Client: The target is a ferredoxin-like protein, and the site is a helical surface where greasy side chains lie among charged ones. How does a binder cover the greasy parts without stranding a charge?

Target sequence: MTSSNTQAVQQMLQTHPRGNQVADPQALLECINACFECAEVCTSCADACLGEQGHLAHLVRCIRLNLDCADICDTTGRTLLRQTEPDMNVLRAQVQACLVACQACGDECERHAREMNMQHCAVCAESCRRCAQACQNLLNSLAA

Starting binder: NDEEEEKEYDKQFFKEKRNVEEELASLQKNGSSAEDKEKIEAYEILLILMPQVYRAIKKLMRKRARRRRASSSSSSSSQ

Predicted complex (target, then binder):
Amino acid sequence: MTSSNTQAVQQMLQTHPRGNQVADPQALLECINACFECAEVCTSCADACLGEQGHLAHLVRCIRLNLDCADICDTTGRTLLRQTEPDMNVLRAQVQACLVACQACGDECERHAREMNMQHCAVCAESCRRCAQACQNLLNSLAA
Amino acid sequence: NDEEEEKEYDKQFFKEKRNVEEELASLQKNGSSAEDKEKIEAYEILLILMPQVYRAIKKLMRKRARRRRASSSSSSSSQ
């Protein structure tokens, strides 16, 4: 069973008086959930990077990408919750930016997980990959 | 509790920040190699990023604390 927050988001989407004729409902829900998960995971990963004594000089780009990805994903999730009067060009551009941010952060985190055996980067990379896939699926569904 | 969690985080965060500041100062005084100069630059950038990480974590901790209080409040009936 998904968390109570995930169920509430699904119920709000399902009961929205204007409905959703912009995207596949499943793709929309999964992208919202993946974005909020990724925002928390990337925030946690940036913080975990600060604890990697002896490796900090190598983690500057990783920390920056995690901070950016966290903010972009959080904003994307919040915007996607809105079903009233979306501007489709803005929404498409925003989800595309989120896709790119997740790919960049995922690539950087995967490198550190592989090369330095940093487990928090492995967890973060996996979350970024799921969010990137969810963004891509949503982009494919827009105005379909 | 939530206040203790935030205080413990602050203690650890500022200890880590102080360690970075001390390492940077030592490198600036004693470092001369190309590797040392790369570390100096990285630590200078890191000190710019660390407050941003701090604010992001504090926001996340407060969000999680609100969730915990909501759950605890609904289950606090007398026994």

Consultant: The starting binder lays its second helix across the site. Its V53 sits against target A46, D47, L50 and L67, while its R64 and R67 form salt bridges with target E40. From the first helix, Y9 hydrogen-bonds to target D47. All structures and binding effects here are model predictions, so experiments might show otherwise.

Client: Should a design with F13→V, A42→W, L60→R and R64→H be avoided?

Consultant: Yes, predicted binding drops sharply. Originally, binder F13 touches target L50, A42 touches target A57, and L60 and R64 engage target E40. The variant has no reliable pose, so its contacts cannot tell us which substitution is responsible.

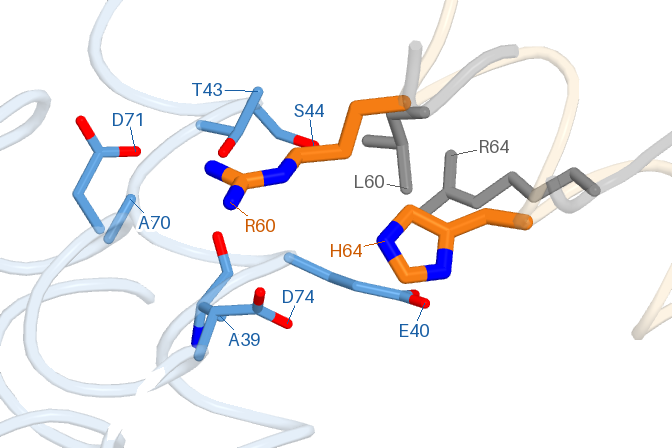
L60→R and R64→H laid onto the earlier pose near target E40 and T43, with old side chains gray, new ones orange and target residues blue. Here and below, any dashes link polar atoms that lie close in one sampled model; a bond that most other predictions lack is treated as absent in the text.

Client: Will the target be bound less tightly after A42→V, L46→K, I57→L and K63→R?

Consultant: Yes, much less tightly, by prediction. Binder K46 puts a charge against greasy target L56, which may be costly. Binder R63 and K59 pair with target D74, but R63 also nears the like charge of target R78, and binder Y9 and F13 lose hold of target D47 and L50.

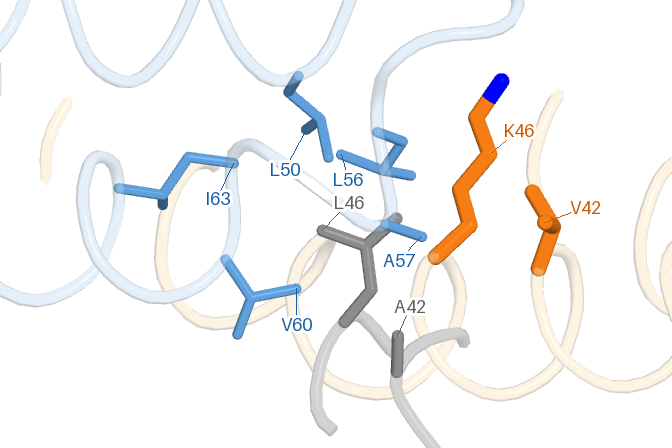
L46→K and A42→V near target L56, A57 and V60.

Client: If the current lead acquires L49→R, which way does binding move?

Consultant: Probably nowhere; the prediction stays flat. The binder's leucine rests on target I63 and R64, whereas the arginine puts a positive charge beside that same R64. This looks unfavorable, and the contacts do not explain why it is tolerated.

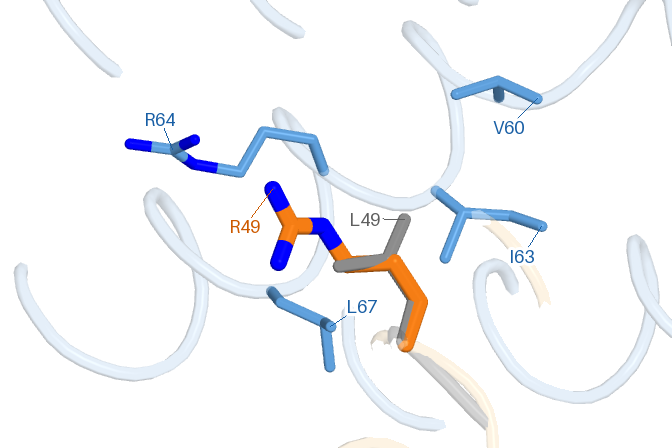
L49→R near target I63 and R64.

Client: Is E4→D something to avoid?

Consultant: Not necessarily; it is predicted to be neutral. Neither acid makes lasting contact with the target from this spot on the first helix. The starting design remains the current lead.

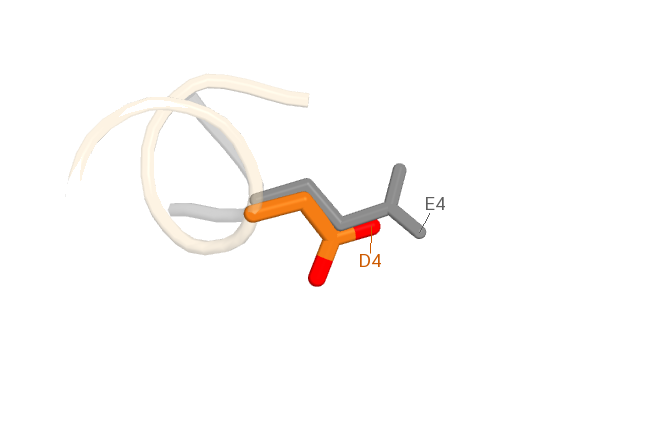
E4→D, with no target residue close enough to draw.

Client: Does the grip weaken with A42→W, I45→L, A56→S and I57→T?

Consultant: Yes, the modelled grip is weaker. Binder W42 reaches target V60 as well as A57, but L45 only grazes V60, and the smaller T57 keeps target D47 while losing T43. Thinner packing may outweigh the tryptophan's gain, though no substitution is isolated.

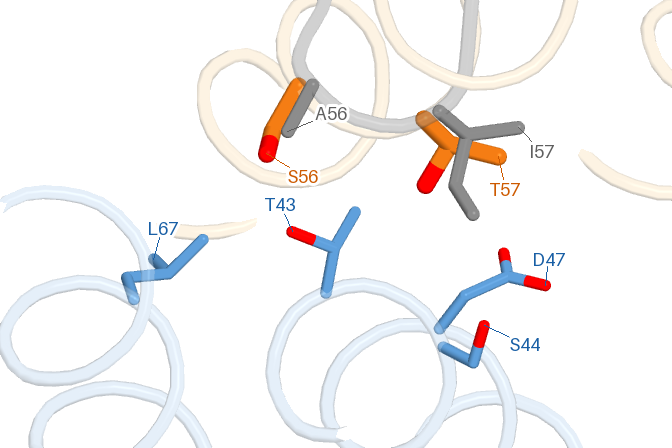
I57→T and A56→S near target T43, D47 and L67.

Client: Suppose the current lead gains E16→R. Where does binding go?

Consultant: Upward, most likely. The binder's glutamate only brushes target L50 and G51, while arginine settles against L50. Its long side chain plausibly covers the leucine better, and reversing the charge may suit the neighborhood of target D47. This design becomes the current lead.

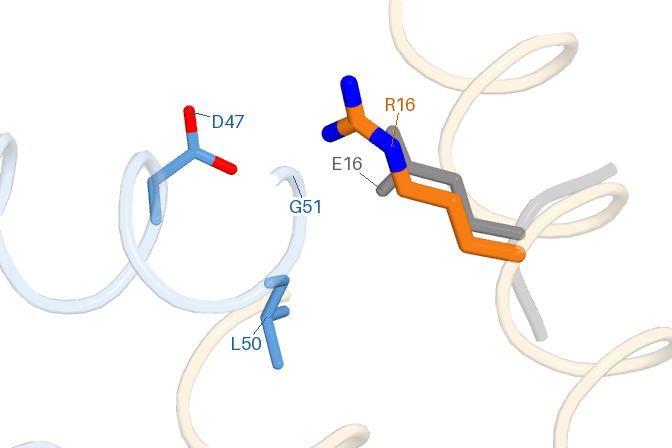
E16→R near target D47, L50 and G51.

Client: Should I steer clear of V20→P?

Consultant: Not necessarily; predicted binding is about the same. Proline sits more firmly on target L56 than the binder's valine does, but it also tends to strain a helix, which might cancel the gain. Valine stays.

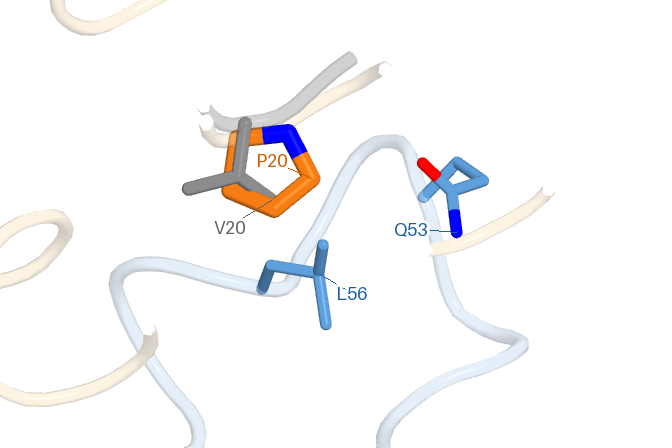
V20→P near target Q53 and L56.

Client: Will the target be held less tightly after Q52→W?

Consultant: No, about equally tightly in the model. The binder's glutamine skims target L67, while tryptophan lies against both L67 and R64, and binder L49 picks up target V60. The extra contact brings no clear benefit, so it is not carried forward.

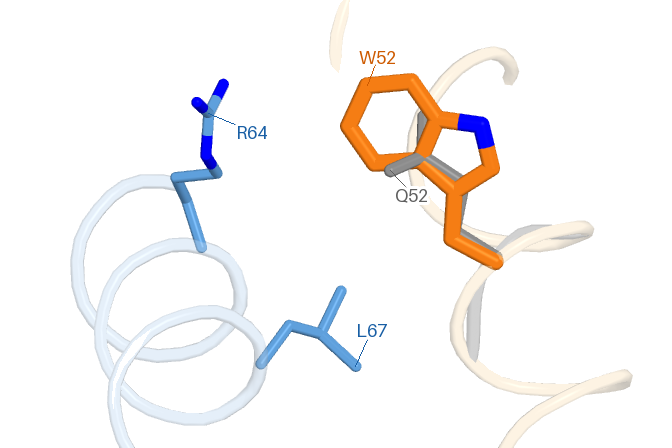
Q52→W near target R64 and L67.

Client: Which direction would binding take with Y43→L, L49→Y, Q52→Y and L60→F?

Consultant: Steeply downward, most likely. Binder Y49 gains a hydrogen bond to target R64 but leaves target I63. Binder F60 loses target T43, and the binder's own R64 no longer pairs with target E40. The aromatic rings may fit poorly enough to disturb that pairing.

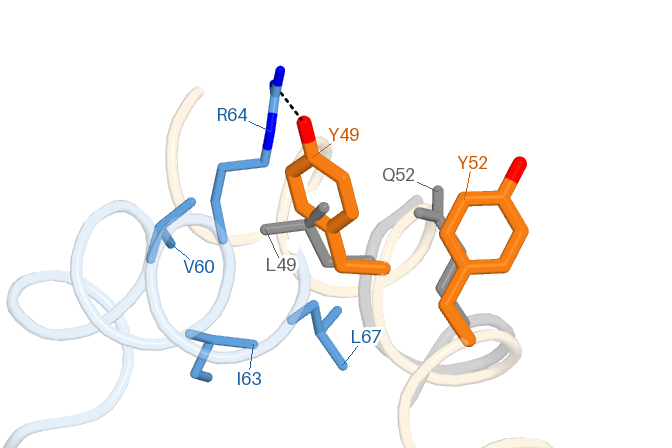
L49→Y and Q52→Y near target V60, I63, R64 and L67.

Client: Should F13→A be avoided?

Consultant: Not necessarily; the computed effect is neutral. The binder loses its ring's contact with target L50, but its Y54 now touches that leucine and its R16 forms a salt bridge with target D47. Neighbors appear to compensate. The current lead keeps F13.

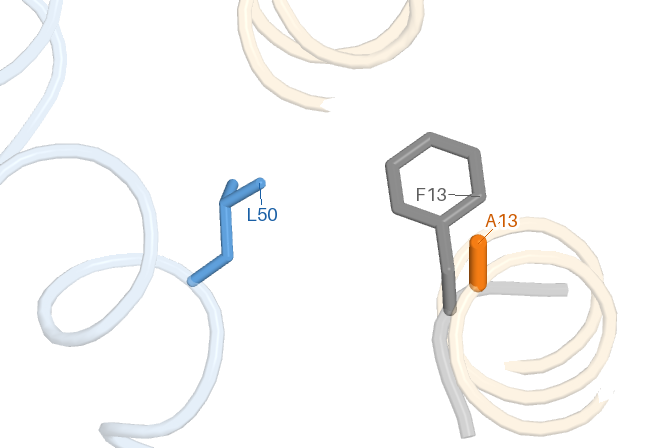
F13→A near target L50.

Client: Is binding looser after A42→L, M50→I, L60→H and R67→K?

Consultant: Yes, it is predicted to be far looser. Binder L42 adds target V60, and I50 still meets target L50. However, binder H60 loses target T43 and hardly reaches E40, while the salt bridges from binder positions 64 and 67 to E40 both vanish. Losing that cluster is a plausible cause.

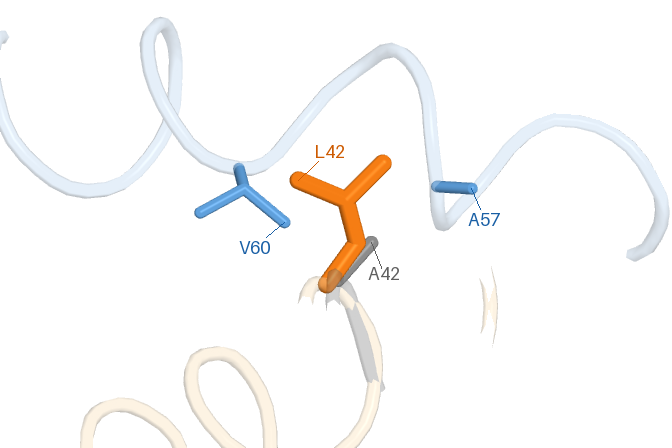
A42→L near target A57 and V60.

Client: If the current lead takes on Y9→F, which way does binding move?

Consultant: Downward, most likely. The binder's tyrosine lies against target D47 and hydrogen-bonds to it; phenylalanine lacks the hydroxyl and scarcely reaches it. Binder R16 pairs with D47 and L46 gains target L50, yet these fall short. With only one substitution made, the hydroxyl looks valuable.

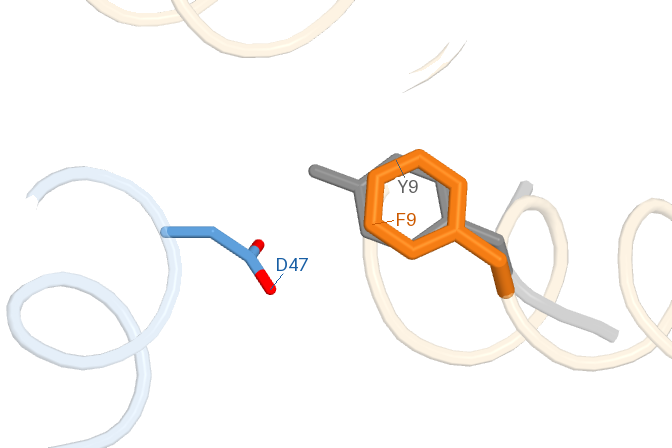
Y9→F near target D47.

Client: Is A56→G one to avoid?

Consultant: Not necessarily; predicted binding holds level. The binder's alanine only brushes target T43 and L67, so there seems little to lose. Glycine still grazes T43, and binder L49 takes up L67. Alanine stays.

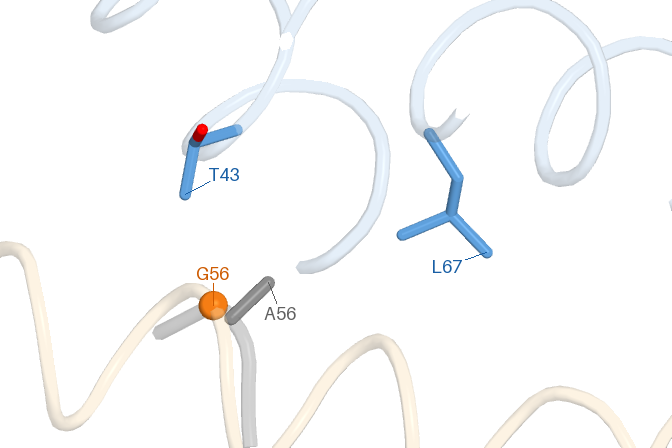
A56→G near target T43 and L67.

Client: Will the target be bound less tightly after V20→S, A42→L, L46→F and A56→S?

Consultant: Yes, less tightly, according to the model. Binder F46 spreads from target L56 onto L50, V60 and I63, and L42 also reaches L56. Meanwhile, binder S20 loses touch with the target and Y43 shifts from target A57 to L56. Crowding is possible, but the contacts do not settle it.

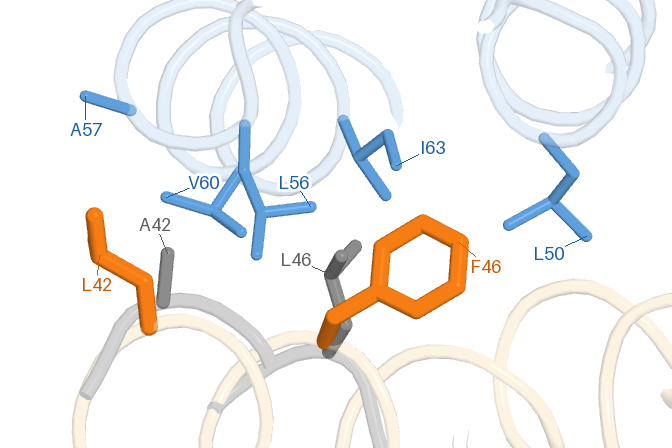
L46→F and A42→L near target L50, L56, A57, V60 and I63.

Client: Where would Y9→F, Y43→F, L49→H and I57→F take binding?

Consultant: Downward, most likely. Binder H49 trades target I63 for L67, and F57 adds target S44. The hydrogen bond from binder position 9 to target D47 is gone, as is the bridge from binder R64 to target E40. Y9→F is unfavorable alone, so it probably contributes here.

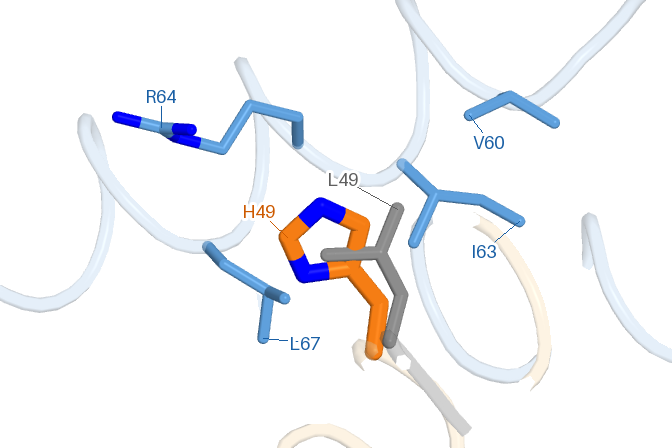
L49→H near target I63, R64 and L67.

Client: Should the combination of N1→S, I45→D, L46→I and I57→M be avoided?

Consultant: No, it boosts predicted binding. Binder I46 covers target V60 as well as L56, while D45 still touches V60. Flexible M57 keeps target T43 and D47, S1 stays off the interface, and binder F13 loses target L50. A better fit on the greasy patch is plausible, but no single substitution can take the credit. All four enter the current lead.

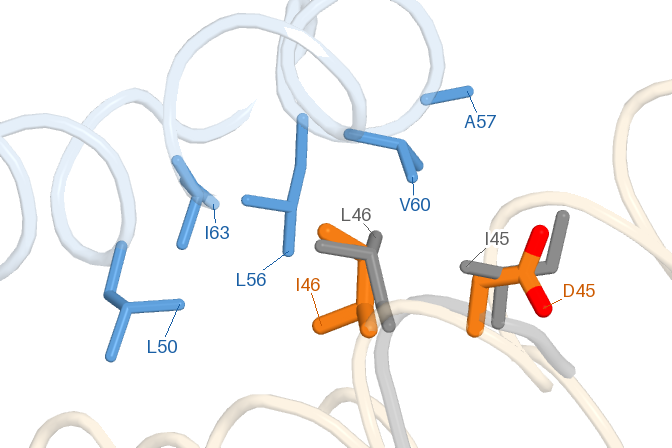
L46→I and I45→D near target L56 and V60.

Client: Does the hold on the target loosen with R16→V, M50→I, M57→R and K63→R?

Consultant: Yes, the computed hold is looser. Binder R57 gains a salt bridge with target D47 but loses T43. Binder V16 keeps target L50 but loses G51, and position 63 switches from target E40 to D74. The new charge pairs apparently fail to repay those losses, so the current lead stands.

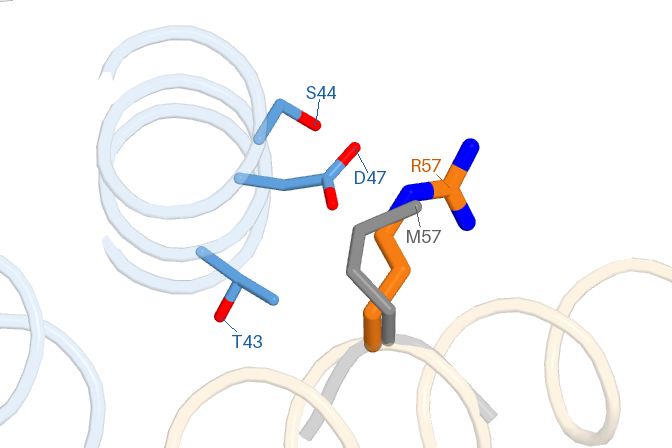
M57→R near target T43, S44 and D47.

Client: Which design comes out best overall?

Consultant: The one carrying E16→R, N1→S, I45→D, L46→I and I57→M. It is predicted to bind far better than the start, with a confidently modelled interface.

Final binder: SDEEEEKEYDKQFFKRKRNVEEELASLQKNGSSAEDKEKIEAYEDILILMPQVYRAMKKLMRKRARRRRASSSSSSSSQ

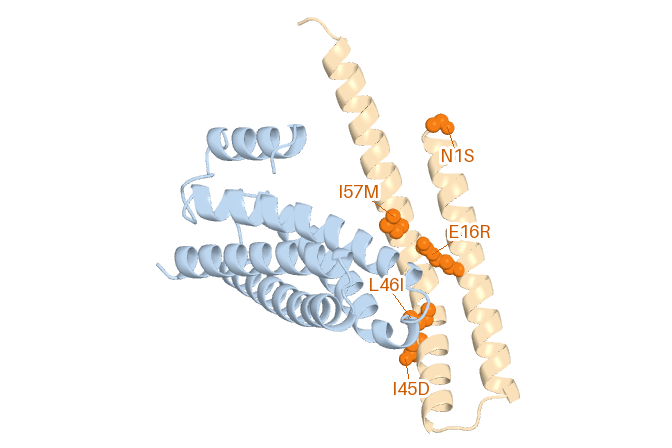
The whole final complex, with the target pale blue, the binder pale orange and side chains that differ from the start as orange spheres.

Client: So what does this target want from a binder?

Consultant: The predictions favor an aliphatic core with polar partners around it. Binder I46, L49, M50 and V53 cover target L50, L56, V60, I63 and L67, although position 49 tolerates arginine and V53 is never varied. Binder M57 and L60 lie over target T43, and K63, R64 and R67 supply positive charge to target E40. On the first helix, the clearest preferences are tyrosine at 9, offering its hydroxyl to target D47, and arginine over glutamate at 16, beside target L50.

The predictions argue against removing that hydroxyl. They also disfavor designs that replace binder L60, enlarge A42 or lose salt bridges to target E40, though that evidence comes only from combined substitutions. Binder positions 4, 13, 20, 52 and 56 each tolerate the single substitution tried, and extra bulk or a new salt bridge is no guarantee of tighter predicted binding.